# Reading an antibody interface with a YCII-related protein

A lone histidine interrupts a run of acidic residues on our target, the YCII-related domain-containing protein from Actinomycetes. That stretch and the largely nonpolar strands nearby form the site for an antibody Fv.

Target sequence: MKFLLNVYQRPSMVVSPPEDERDELLDHEEFVTMVTESGELVGVEAIADPSTGAVVRVRGGVPTVTDGPYLQAEDFVAGYYVVDCESRERAVELAALAPGARFLGVEVRPLMGSAGMEM

Starting design: VH: EVQLVQSGAEVKKPGASVKVSCKASGYTFTSDRLHWVRQAPGQGLEWIGGIKYNIGFTKYRQKFQGRVTMTADTSTSTVYMELSSLRSEDTAVYYCARTVRYSYFIFSDSYTFVWGQGTLVTVSS VL: DVQVTQSPSSLSASVGDRVTITCRSSQSVDKSLGISTFSWYLHKPGKAPQLLIYEASNRASGVPDRFSGSGSGTDFTLTISSLQPEDFATYYCMQRYLYSTTFGQGTKVEIK

A model of the two together, with the target as the first chain:
């Protein structure tokens, strides 16, 4: 089963890192190494700052583009992991080890496309 | 301030083992990442491996796999590197180093090293 | 095992010169997966190594803009656009791949 693990961050965390990292069990590289070696890693991406994004809408057949994120929120998804593991319980265990779990948190979302379902 | 103090120089025969210690001071030792790096005479830096001892994570360079063991004693704030089946090519200065993240973005590597003073290990017949 | 070949092993230069150091890796860097990174360090005897460039091209905080990194895949370059007196040191490239760390052999930059 495939799961999306969304890692949340906030601008203040980028410029003021945790002292000695004592609140993190694994950093990004350690987590990626672990899930790569266990065969559970499907994908990983870092996401650029929300200000670099855009929202596209089509109204009356005409596309419009608005710069910035869809939601104006203080917390943003800094990146994500996609894992393929045996169960939701395993995905939650992995999320608890992932970077950011002890700060803003890691959002676990099951992915439906891995079941062979169409949109 | 963090300081790393290593054990003294050692002379060993081929086939023996050596265990080098690295004692940390100046902050809580429970979450540190420690690396071992060596420099043979006239050579550059060679990474041996690393340990994150609060979770028992270790990773070794492949050429040392099976010959190196890294352990920690949190009660004494000390990390150990043991290298077995020594050869003359293992003659080097062995450094412990801790990584300090100088800037933080979850998906980036912004580290610098704090180094121990080095431990000379000489392997000769 | 990742292998990293650094060149040259040494060079002589004068203040104001443009200096170029190269590294080639046996393992392609793919930052989109977050499993491999490439860095440049400066090392002077008796001092801690100093991070210059991370993620191939980003200057670390406080590093002067005369230092630049470039490259992707297997080929990487450090450039010093105008060498200064404090830049005479040994330079190392470093690749991390799944936590494993490989240094280049080093380039000693000496005063001419």
């Amino acid at each position: 089963m495939k799961f999306l693990l969304n890692v949340y961050q906030r601008p203040s965390m980028v410029v003021s890192p945790p002292e000695d990292e004592r609140d993190e069990l694994l950093d990004h590289e350690e987590f990626v190494t672990m899930v790569t070696e266990s065969g559970e890693l499907v994908g990983v991406e870092a996401i650029a700052d929300p200000s670099t994004g855009a929202v596209v809408r089509v109204r009356g057949g005409v596309p419009t583009v608005t710069d910035g994120p869809y939601l104006q929120a203080e917390d943003f998804v800094a990146g994500y992991y996609v894992v393929d593991c045996e169960s939701r319980e395993r995905a939650v265990e992995l999320a608890a080890l992932a970077p950011g779990a002890r700060f803003l948190g890691v959002e676990v979302r099951p992915l439906m496309g891995s079941a062979g379902m169409e949109m | 301030e963090v300081q790393l103090v290593q054990s003294g120089a050692e002379v060993k025969k081929p086939g023996a083992s050596v265990k080098v210690s690295c004692k940390a001071s100046g902050y809580t030792f429970t979450s540190d990442r420690l690396h071992w790096v060596r420099q043979a005479p006239g050579q550059g830096l060679e990474w041996i491996g690393g340990i994150k001892y609060n979770i028992g994570f270790t990773k070794y360079r492949q050429k040392f796999q099976g010959r190196v063991t890294m352990t920690a004693d949190t009660s004494t704030s000390t990390v150990y590197m043991e290298l077995s089946s020594l050869r003359s090519e293992d003659t080097a200065v062995y450094y412990c180093a801790r990584t300090v993240r100088y800037s933080y973005f979850i998906f980036s590597d912004s580290y610098t090293f704090v180094w121990g003073q080095g431990t000379l290990v000489t392997v000769s017949s | 095992d990742v292998q990293v070949t650094q060149s040259p092993s040494s060079l002589s230069a004068s203040v104001g010169d443009r200096v170029t150091i190269t590294c080639r890796s046996s393992q392609s860097v793919d930052k989109s997966l977050g499993i491999s990174t490439f860095s440049w360090y400066l090392h002077k005897p008796g001092k801690a190594p100093q991070l210059l460039i991370y993620e191939a091209s980003n200057r670390a905080s406080g590093v002067p803009d005369r230092f630049s990194g470039s490259g992707s895949g297997t080929d990487f370059t450090l450039t010093i656009s105008s060498l200064q007196p404090e830049d005479f040191a040994t330079y190392y490239c470093m690749q991390r791949y799944l936590y494993s760390t490989t240094f280049g052999q080093g380039t000693k930059v000496e005063i001419k």

All structures and outcomes here come from calculation, and none has been checked by experiment. Binder residues are marked VH or VL, while unmarked ones, such as that histidine, His28, belong to the target. Numbering is sequential along each chain and follows no antibody scheme.

## Round 1: VH Phe57Tyr

VH Phe57, in CDR-H2, just grazes Thr33. What does a hydroxyl on its ring do?

Result: The mutation is computed to be unfavorable, so the starting design remains the running best. No reliable pose emerges, and the original light contact does not explain why.

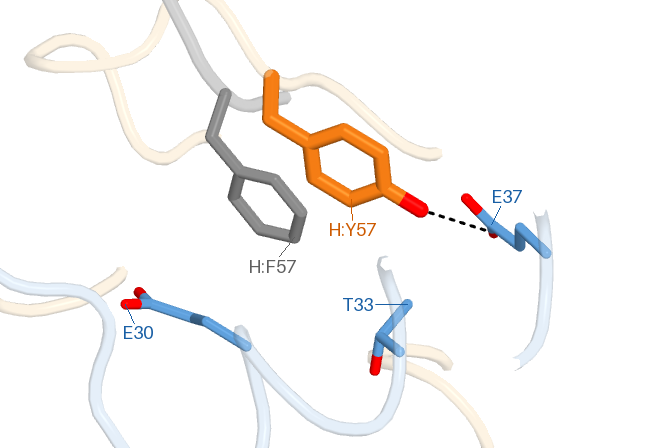
VH Phe57Tyr near Glu30, Thr33 and Glu37, with the old side chain gray, the new one orange and target residues blue. In every panel, a dashed line is a polar contact in that particular model; the text counts only contacts that most of the models share.

## Round 2: VH Lys52Asn

VH Lys52, in CDR-H2, rests against Glu30. How does a shorter, neutral amide compare?

Result: The calculation favors it, and it joins the running best. The asparagine still lies against Glu30 and hydrogen-bonds to both that residue and the Leu25 backbone. Elsewhere, VH Ile55 gains contact with Leu25, VH Phe57 with Glu30, and VH Phe105 with Ala46. Well-placed hydrogen bonds seem to be worth more here than a charge that forms no salt bridge.

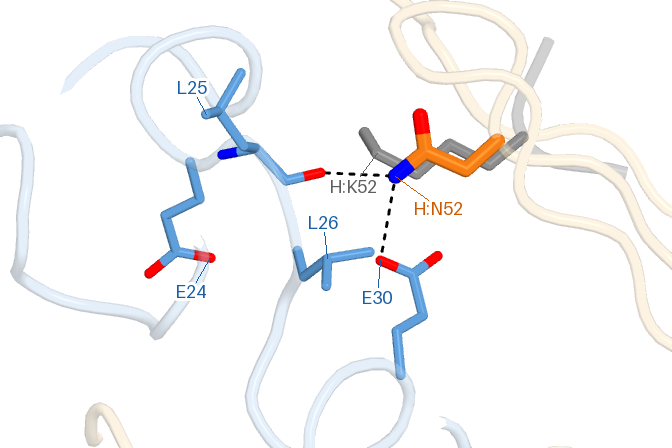
VH Lys52Asn with Glu24, Leu25, Leu26 and Glu30.

## Round 3: VH Lys59Asn + VL Arg96Lys + VL Tyr97Leu

VH Lys59, in CDR-H2, touches Thr33 and forms a salt bridge with Glu37. In CDR-L3, VL Arg96 pairs with Glu29, which VL Tyr97 only brushes. What happens when all three change?

Result: The set is expected to reduce affinity and is dropped. Both salt bridges disappear: VH Asn59 makes no lasting contact, and the new VL residues merely skim the target. Lost charge pairing is a plausible cause, though no single mutation can be blamed.

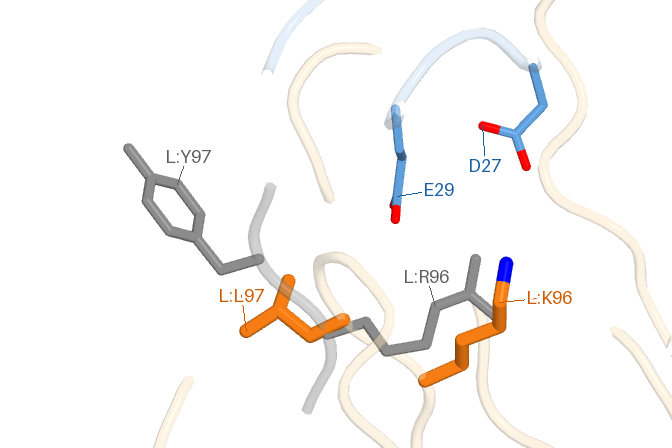
VL Arg96Lys + VL Tyr97Leu beside Asp27 and Glu29.

## Round 4: VH Phe29Glu + VH Asn52Trp + VL Arg96His

VH Phe29, in CDR-H1, has no stable target contact. VH Asn52 bonds to Leu25 and Glu30, and VL Arg96 pairs with Glu29. How do an acid, an indole and an imidazole fare in their places?

Result: This combination is strongly disfavored by the calculation, which cannot place the variant with confidence. Crowding by tryptophan, a lost salt bridge or a disturbed CDR-H1 could each contribute.

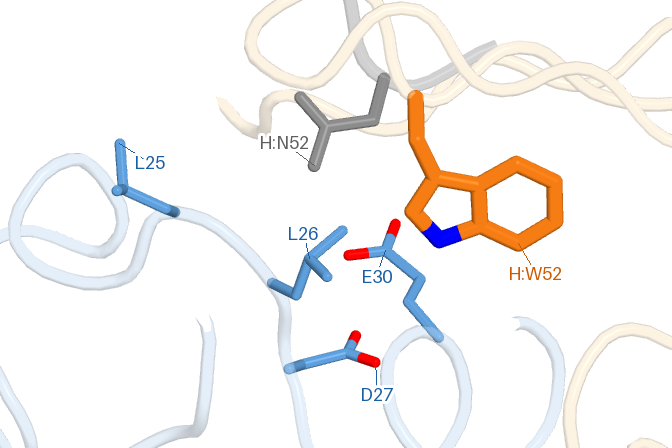
VH Asn52Trp, laid onto the earlier pose, with Leu25, Leu26, Asp27 and Glu30.

## Round 5: VH Ile55Thr

VH Ile55, in CDR-H2, lies against Leu25 and Leu26. What follows if it stays branched but becomes smaller and more polar?

Result: Threonine is computed to be unfavorable, and isoleucine stays. Of the two leucines, only Leu25 remains in contact, and VH Arg101 loses a salt bridge with Glu24. These losses may matter, but they do not establish that the position needs bulk.

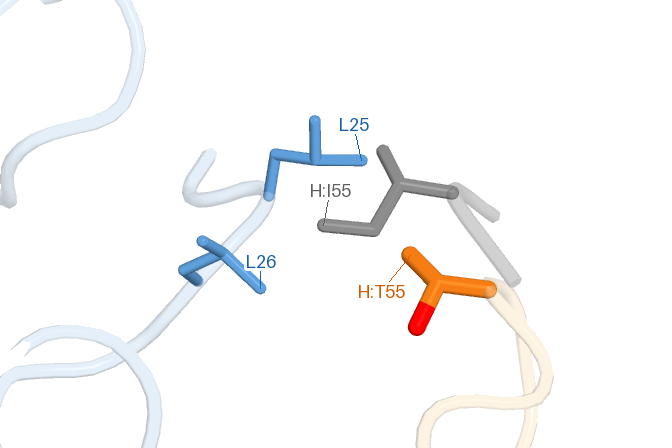
VH Ile55Thr beside Leu25 and Leu26.

## Round 6: VH Asn54Asp + VH Ile106Phe + VH Phe107Ile

VH Asn54, in CDR-H2, has no regular partner. In CDR-H3, VH Ile106 touches Val7, Gln9 and Pro99, while VH Phe107 sits among Val7, His28, Val44, Ala46, Ala78, Gly79 and Tyr81. What comes of adding an acid and swapping these two neighbors?

Result: The calculation disfavors the trio. VH Phe106 takes over most of the pocket, but neither VH Ile107 nor VH Asp54 holds a contact, and VH Phe105 leaves Ala46. The pocket appears to recruit a phenyl ring from either position, perhaps at the expense of the surrounding loop's fit.

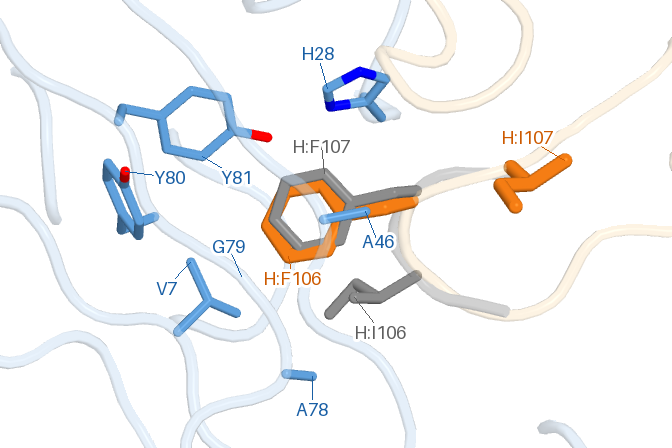
VH Ile106Phe + VH Phe107Ile with Val7, His28, Ala46 and Ala78 through Tyr81.

## Round 7: VH Arg98Ser

VH Arg98, at the base of CDR-H3, makes no sustained target contact. Does replacing it with serine matter?

Result: Predicted affinity is essentially unchanged, and the running best keeps arginine. Serine has no lasting partner either, and shifts elsewhere may cancel out. For example, VH Tyr104 and VH Tyr111 gain hydrogen bonds to Arg22 and Glu29, respectively, while VH Asn52 loses its bond to Leu25 and VH Arg101 its bridge to Glu24.

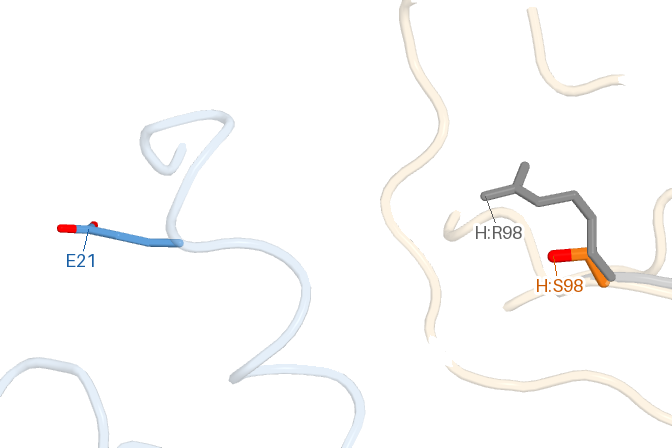
VH Arg98Ser shown with Glu21.

## Round 8: VH Asp109Ser + VL Ile35Leu + VL Tyr99Phe

VH Asp109, in CDR-H3, sits near the likewise negative Glu29. VL Ile35, in CDR-L1, touches Val32. VL Tyr99, in CDR-L3, lies against Glu29 and Glu30 and bonds to Glu29 through its backbone. How do these three replacements play out?

Result: Together they are expected to enhance affinity greatly, and all are carried forward. VH Ser109 hydrogen-bonds to Glu29, VL Leu35 reaches His28 and Glu29 as well as Val32, and VL Phe99 keeps the backbone bond and the Glu30 contact. VH Tyr104 adds a backbone bond with Val14, and VH Phe107 reaches Tyr80. Trading repulsion for a hydrogen bond is an attractive explanation, but no variant isolates it.

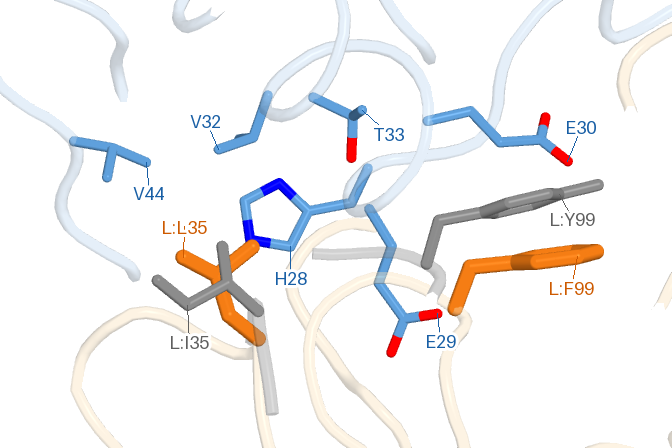
VL Ile35Leu + VL Tyr99Phe with His28, Glu29, Glu30, Val32, Thr33 and Val44.

## Round 9: VH Arg33Tyr

VH Arg33, in CDR-H1, presses against Asp27 and Glu30 and forms salt bridges with both. What does tyrosine make of this spot?

Result: The mutation is computed to be highly unfavorable, with no trustworthy pose. A neutral ring cannot balance two carboxylates, which probably accounts for the drop.

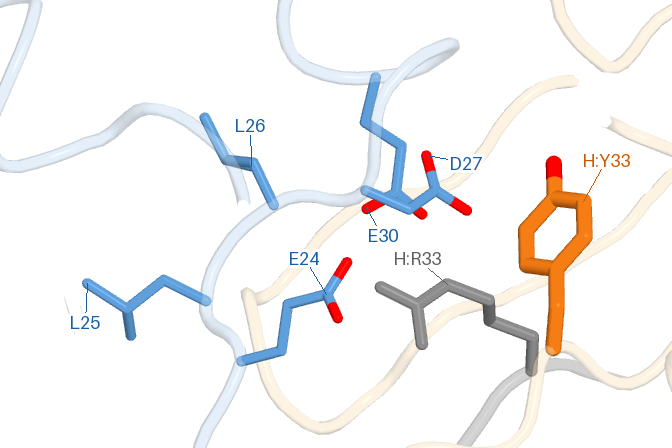
VH Arg33Tyr, superimposed on the earlier pose, with Glu24 through Asp27 and Glu30.

## Round 10: VH Ile55Ser

In the current running best, VH Ile55 leans on Leu26. How does a small, unbranched serine do here?

Result: Serine is favored by the calculation and enters the running best. It contacts Leu25 instead. Threonine also touches Leu25 yet is disfavored, so that contact cannot explain the difference. Serine's smaller size may help, or the round 8 mutations may have altered its surroundings.

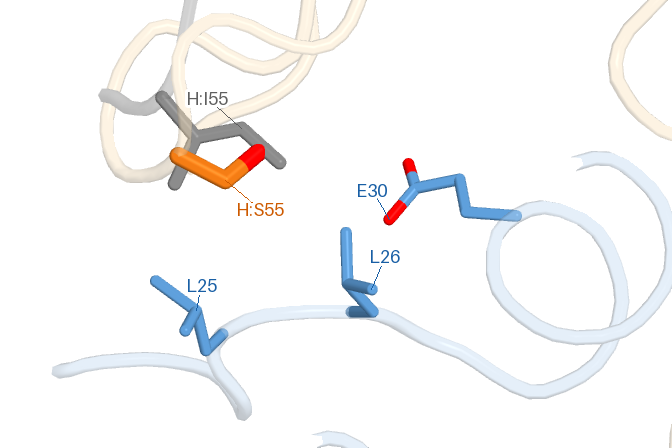
VH Ile55Ser with Leu25, Leu26 and Glu30.

## Round 11: VH Ser108Gly

VH Ser108, in CDR-H3, makes only glancing contact with His28 and Glu29. What if its side chain is removed?

Result: Glycine is expected to reduce affinity sharply, so serine stays. The glycine still grazes His28, while VL Leu35 loses Glu29. Such small changes hardly explain the effect; added flexibility beside VH Phe107 is one possibility.

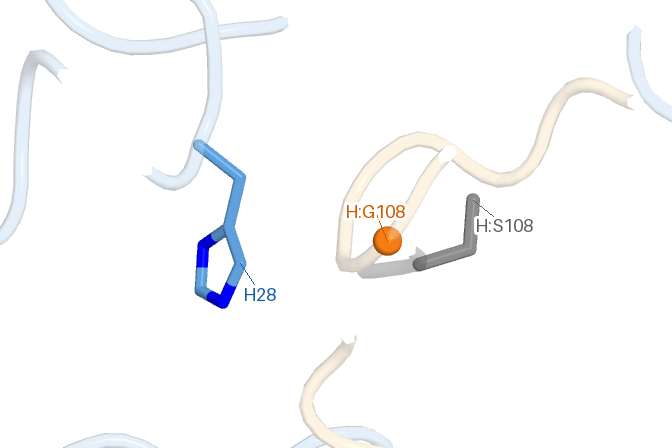
VH Ser108Gly next to His28.

## Round 12: VL Leu98Val

VL Leu98, in CDR-L3, nestles against Val32. What difference does one carbon fewer make?

Result: The calculation disfavors valine, which misses Val32 and only brushes Glu29 and Thr33. VH Arg33 also loses its packing against Asp27. New hydrogen bonds, from VH Ser31 to Arg22 and VL Gly34 to His28, apparently do not make up for leucine's reach.

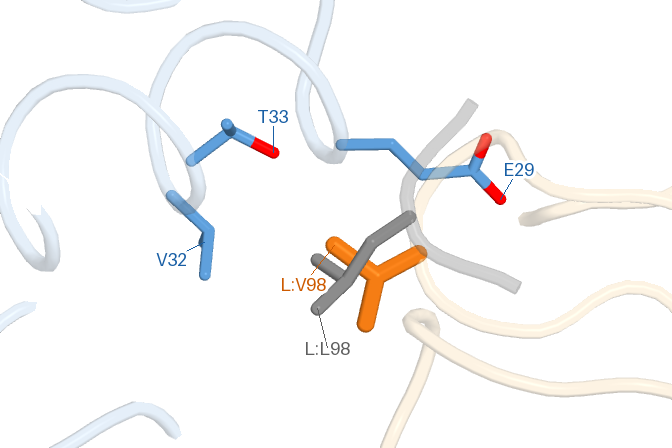
VL Leu98Val with Glu29, Val32 and Thr33.

## Round 13: VH Phe105Trp

VH Phe105, in CDR-H3, covers Val14, Ala46 and Ala78. How does this nonpolar patch receive a larger ring?

Result: Tryptophan is computed to be strongly unfavorable. It retains only Ala46, and neighboring VH Tyr104 loses its backbone bonds to Gln9 and Val14 along with its packing against Val14. The extra bulk probably displaces this part of the loop.

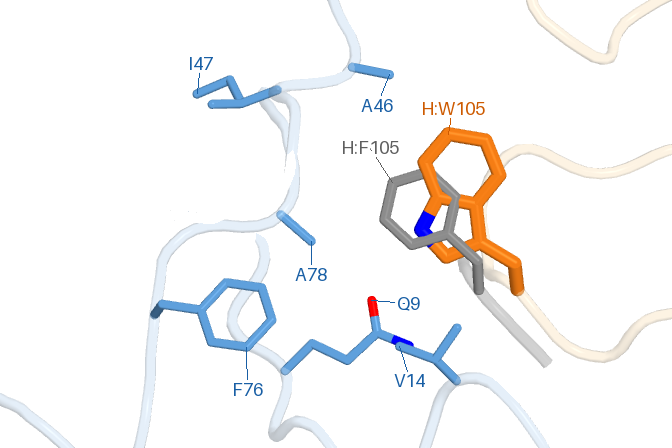
VH Phe105Trp among Gln9, Val14, Ala46, Ile47, Phe76 and Ala78.

## Round 14: VH Phe107Tyr

VH Phe107 occupies the pocket lined by Val7, His28, Val44, Ala46 and Ala78 through Tyr81. What does an added hydroxyl do there?

Result: It is heavily disfavored by the calculation, and no dependable pose is found. The pocket likely lacks either room or a hydrogen-bond partner for a buried hydroxyl.

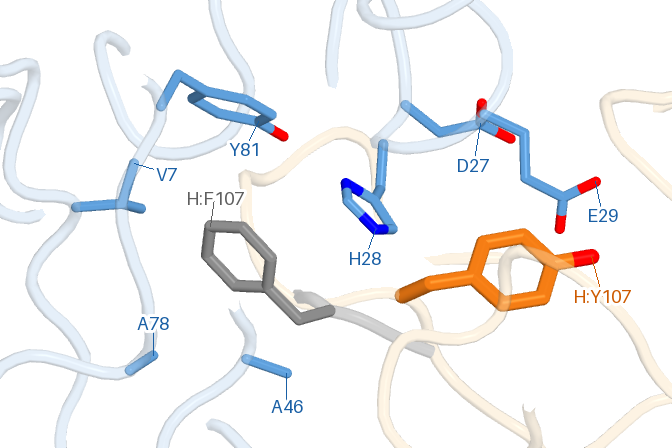
VH Phe107Tyr, placed on the earlier pose, with Val7, Asp27, His28, Glu29, Ala46, Ala78 and Tyr81.

## Round 15: VH Phe105Asp

Return to VH Phe105, resting on Val14, Ala46 and Ala78. How does a small, charged side chain compare?

Result: Aspartate is expected to reduce affinity by a wide margin. It only skims Gln9, while VH Tyr104 loses its Gln9 bond and Val14 packing, and VH Phe107 loses Val44. Taken with tryptophan, this suggests that the patch needs both nonpolar character and a particular size.

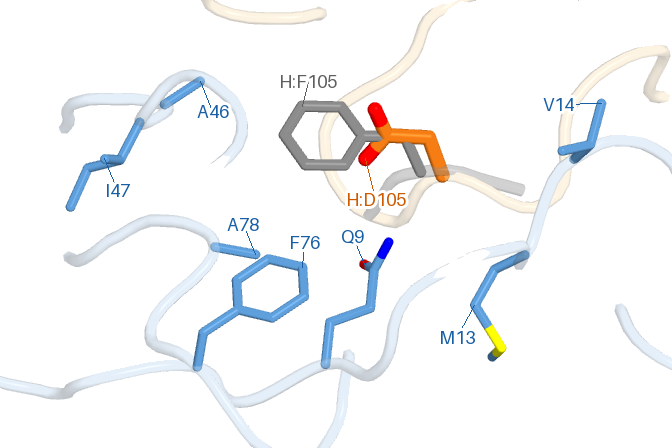
VH Phe105Asp with Gln9, Met13, Val14, Ala46, Ile47, Phe76 and Ala78.

## The overall best and what the target wants

The round 10 variant ranks highest, with predicted binding far better than that of the start. It carries VH Lys52Asn + VH Ile55Ser + VH Asp109Ser + VL Ile35Leu + VL Tyr99Phe.

Final design: VH: EVQLVQSGAEVKKPGASVKVSCKASGYTFTSDRLHWVRQAPGQGLEWIGGINYNSGFTKYRQKFQGRVTMTADTSTSTVYMELSSLRSEDTAVYYCARTVRYSYFIFSSSYTFVWGQGTLVTVSS VL: DVQVTQSPSSLSASVGDRVTITCRSSQSVDKSLGLSTFSWYLHKPGKAPQLLIYEASNRASGVPDRFSGSGSGTDFTLTISSLQPEDFATYYCMQRYLFSTTFGQGTKVEIK

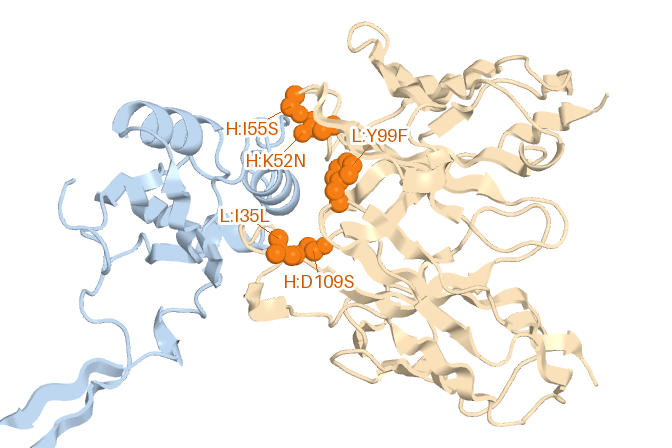
The whole final complex, with the target pale blue, the binder pale orange and side chains that differ from the start as orange spheres.

Against the target's strands, the predictions favor a closely fitted hydrophobic CDR-H3. VH Phe107 fills the pocket by His28, VH Phe105 covers Val14, Ala46 and Ala78, and VH Tyr104 and VH Ile106 add packing and backbone bonds. Nearby, VL Leu35 and VL Leu98 supply the nonpolar reach to Val32.

Along the acidic stretch of Asp27, Glu29 and Glu30, they favor arginines at VH 33 and VL 96 and compact hydrogen-bond donors at VH 52 and VH 109, though the evidence for VL 96 and VH 109 comes only from combined mutations. Beside Leu25, serine is the preferred residue of those tried at VH 55.

The predictions argue against giving up those salt bridges, adding a hydroxyl to VH Phe57 or VH Phe107, enlarging or charging VH 105, shortening VL 98, or placing glycine at VH 108.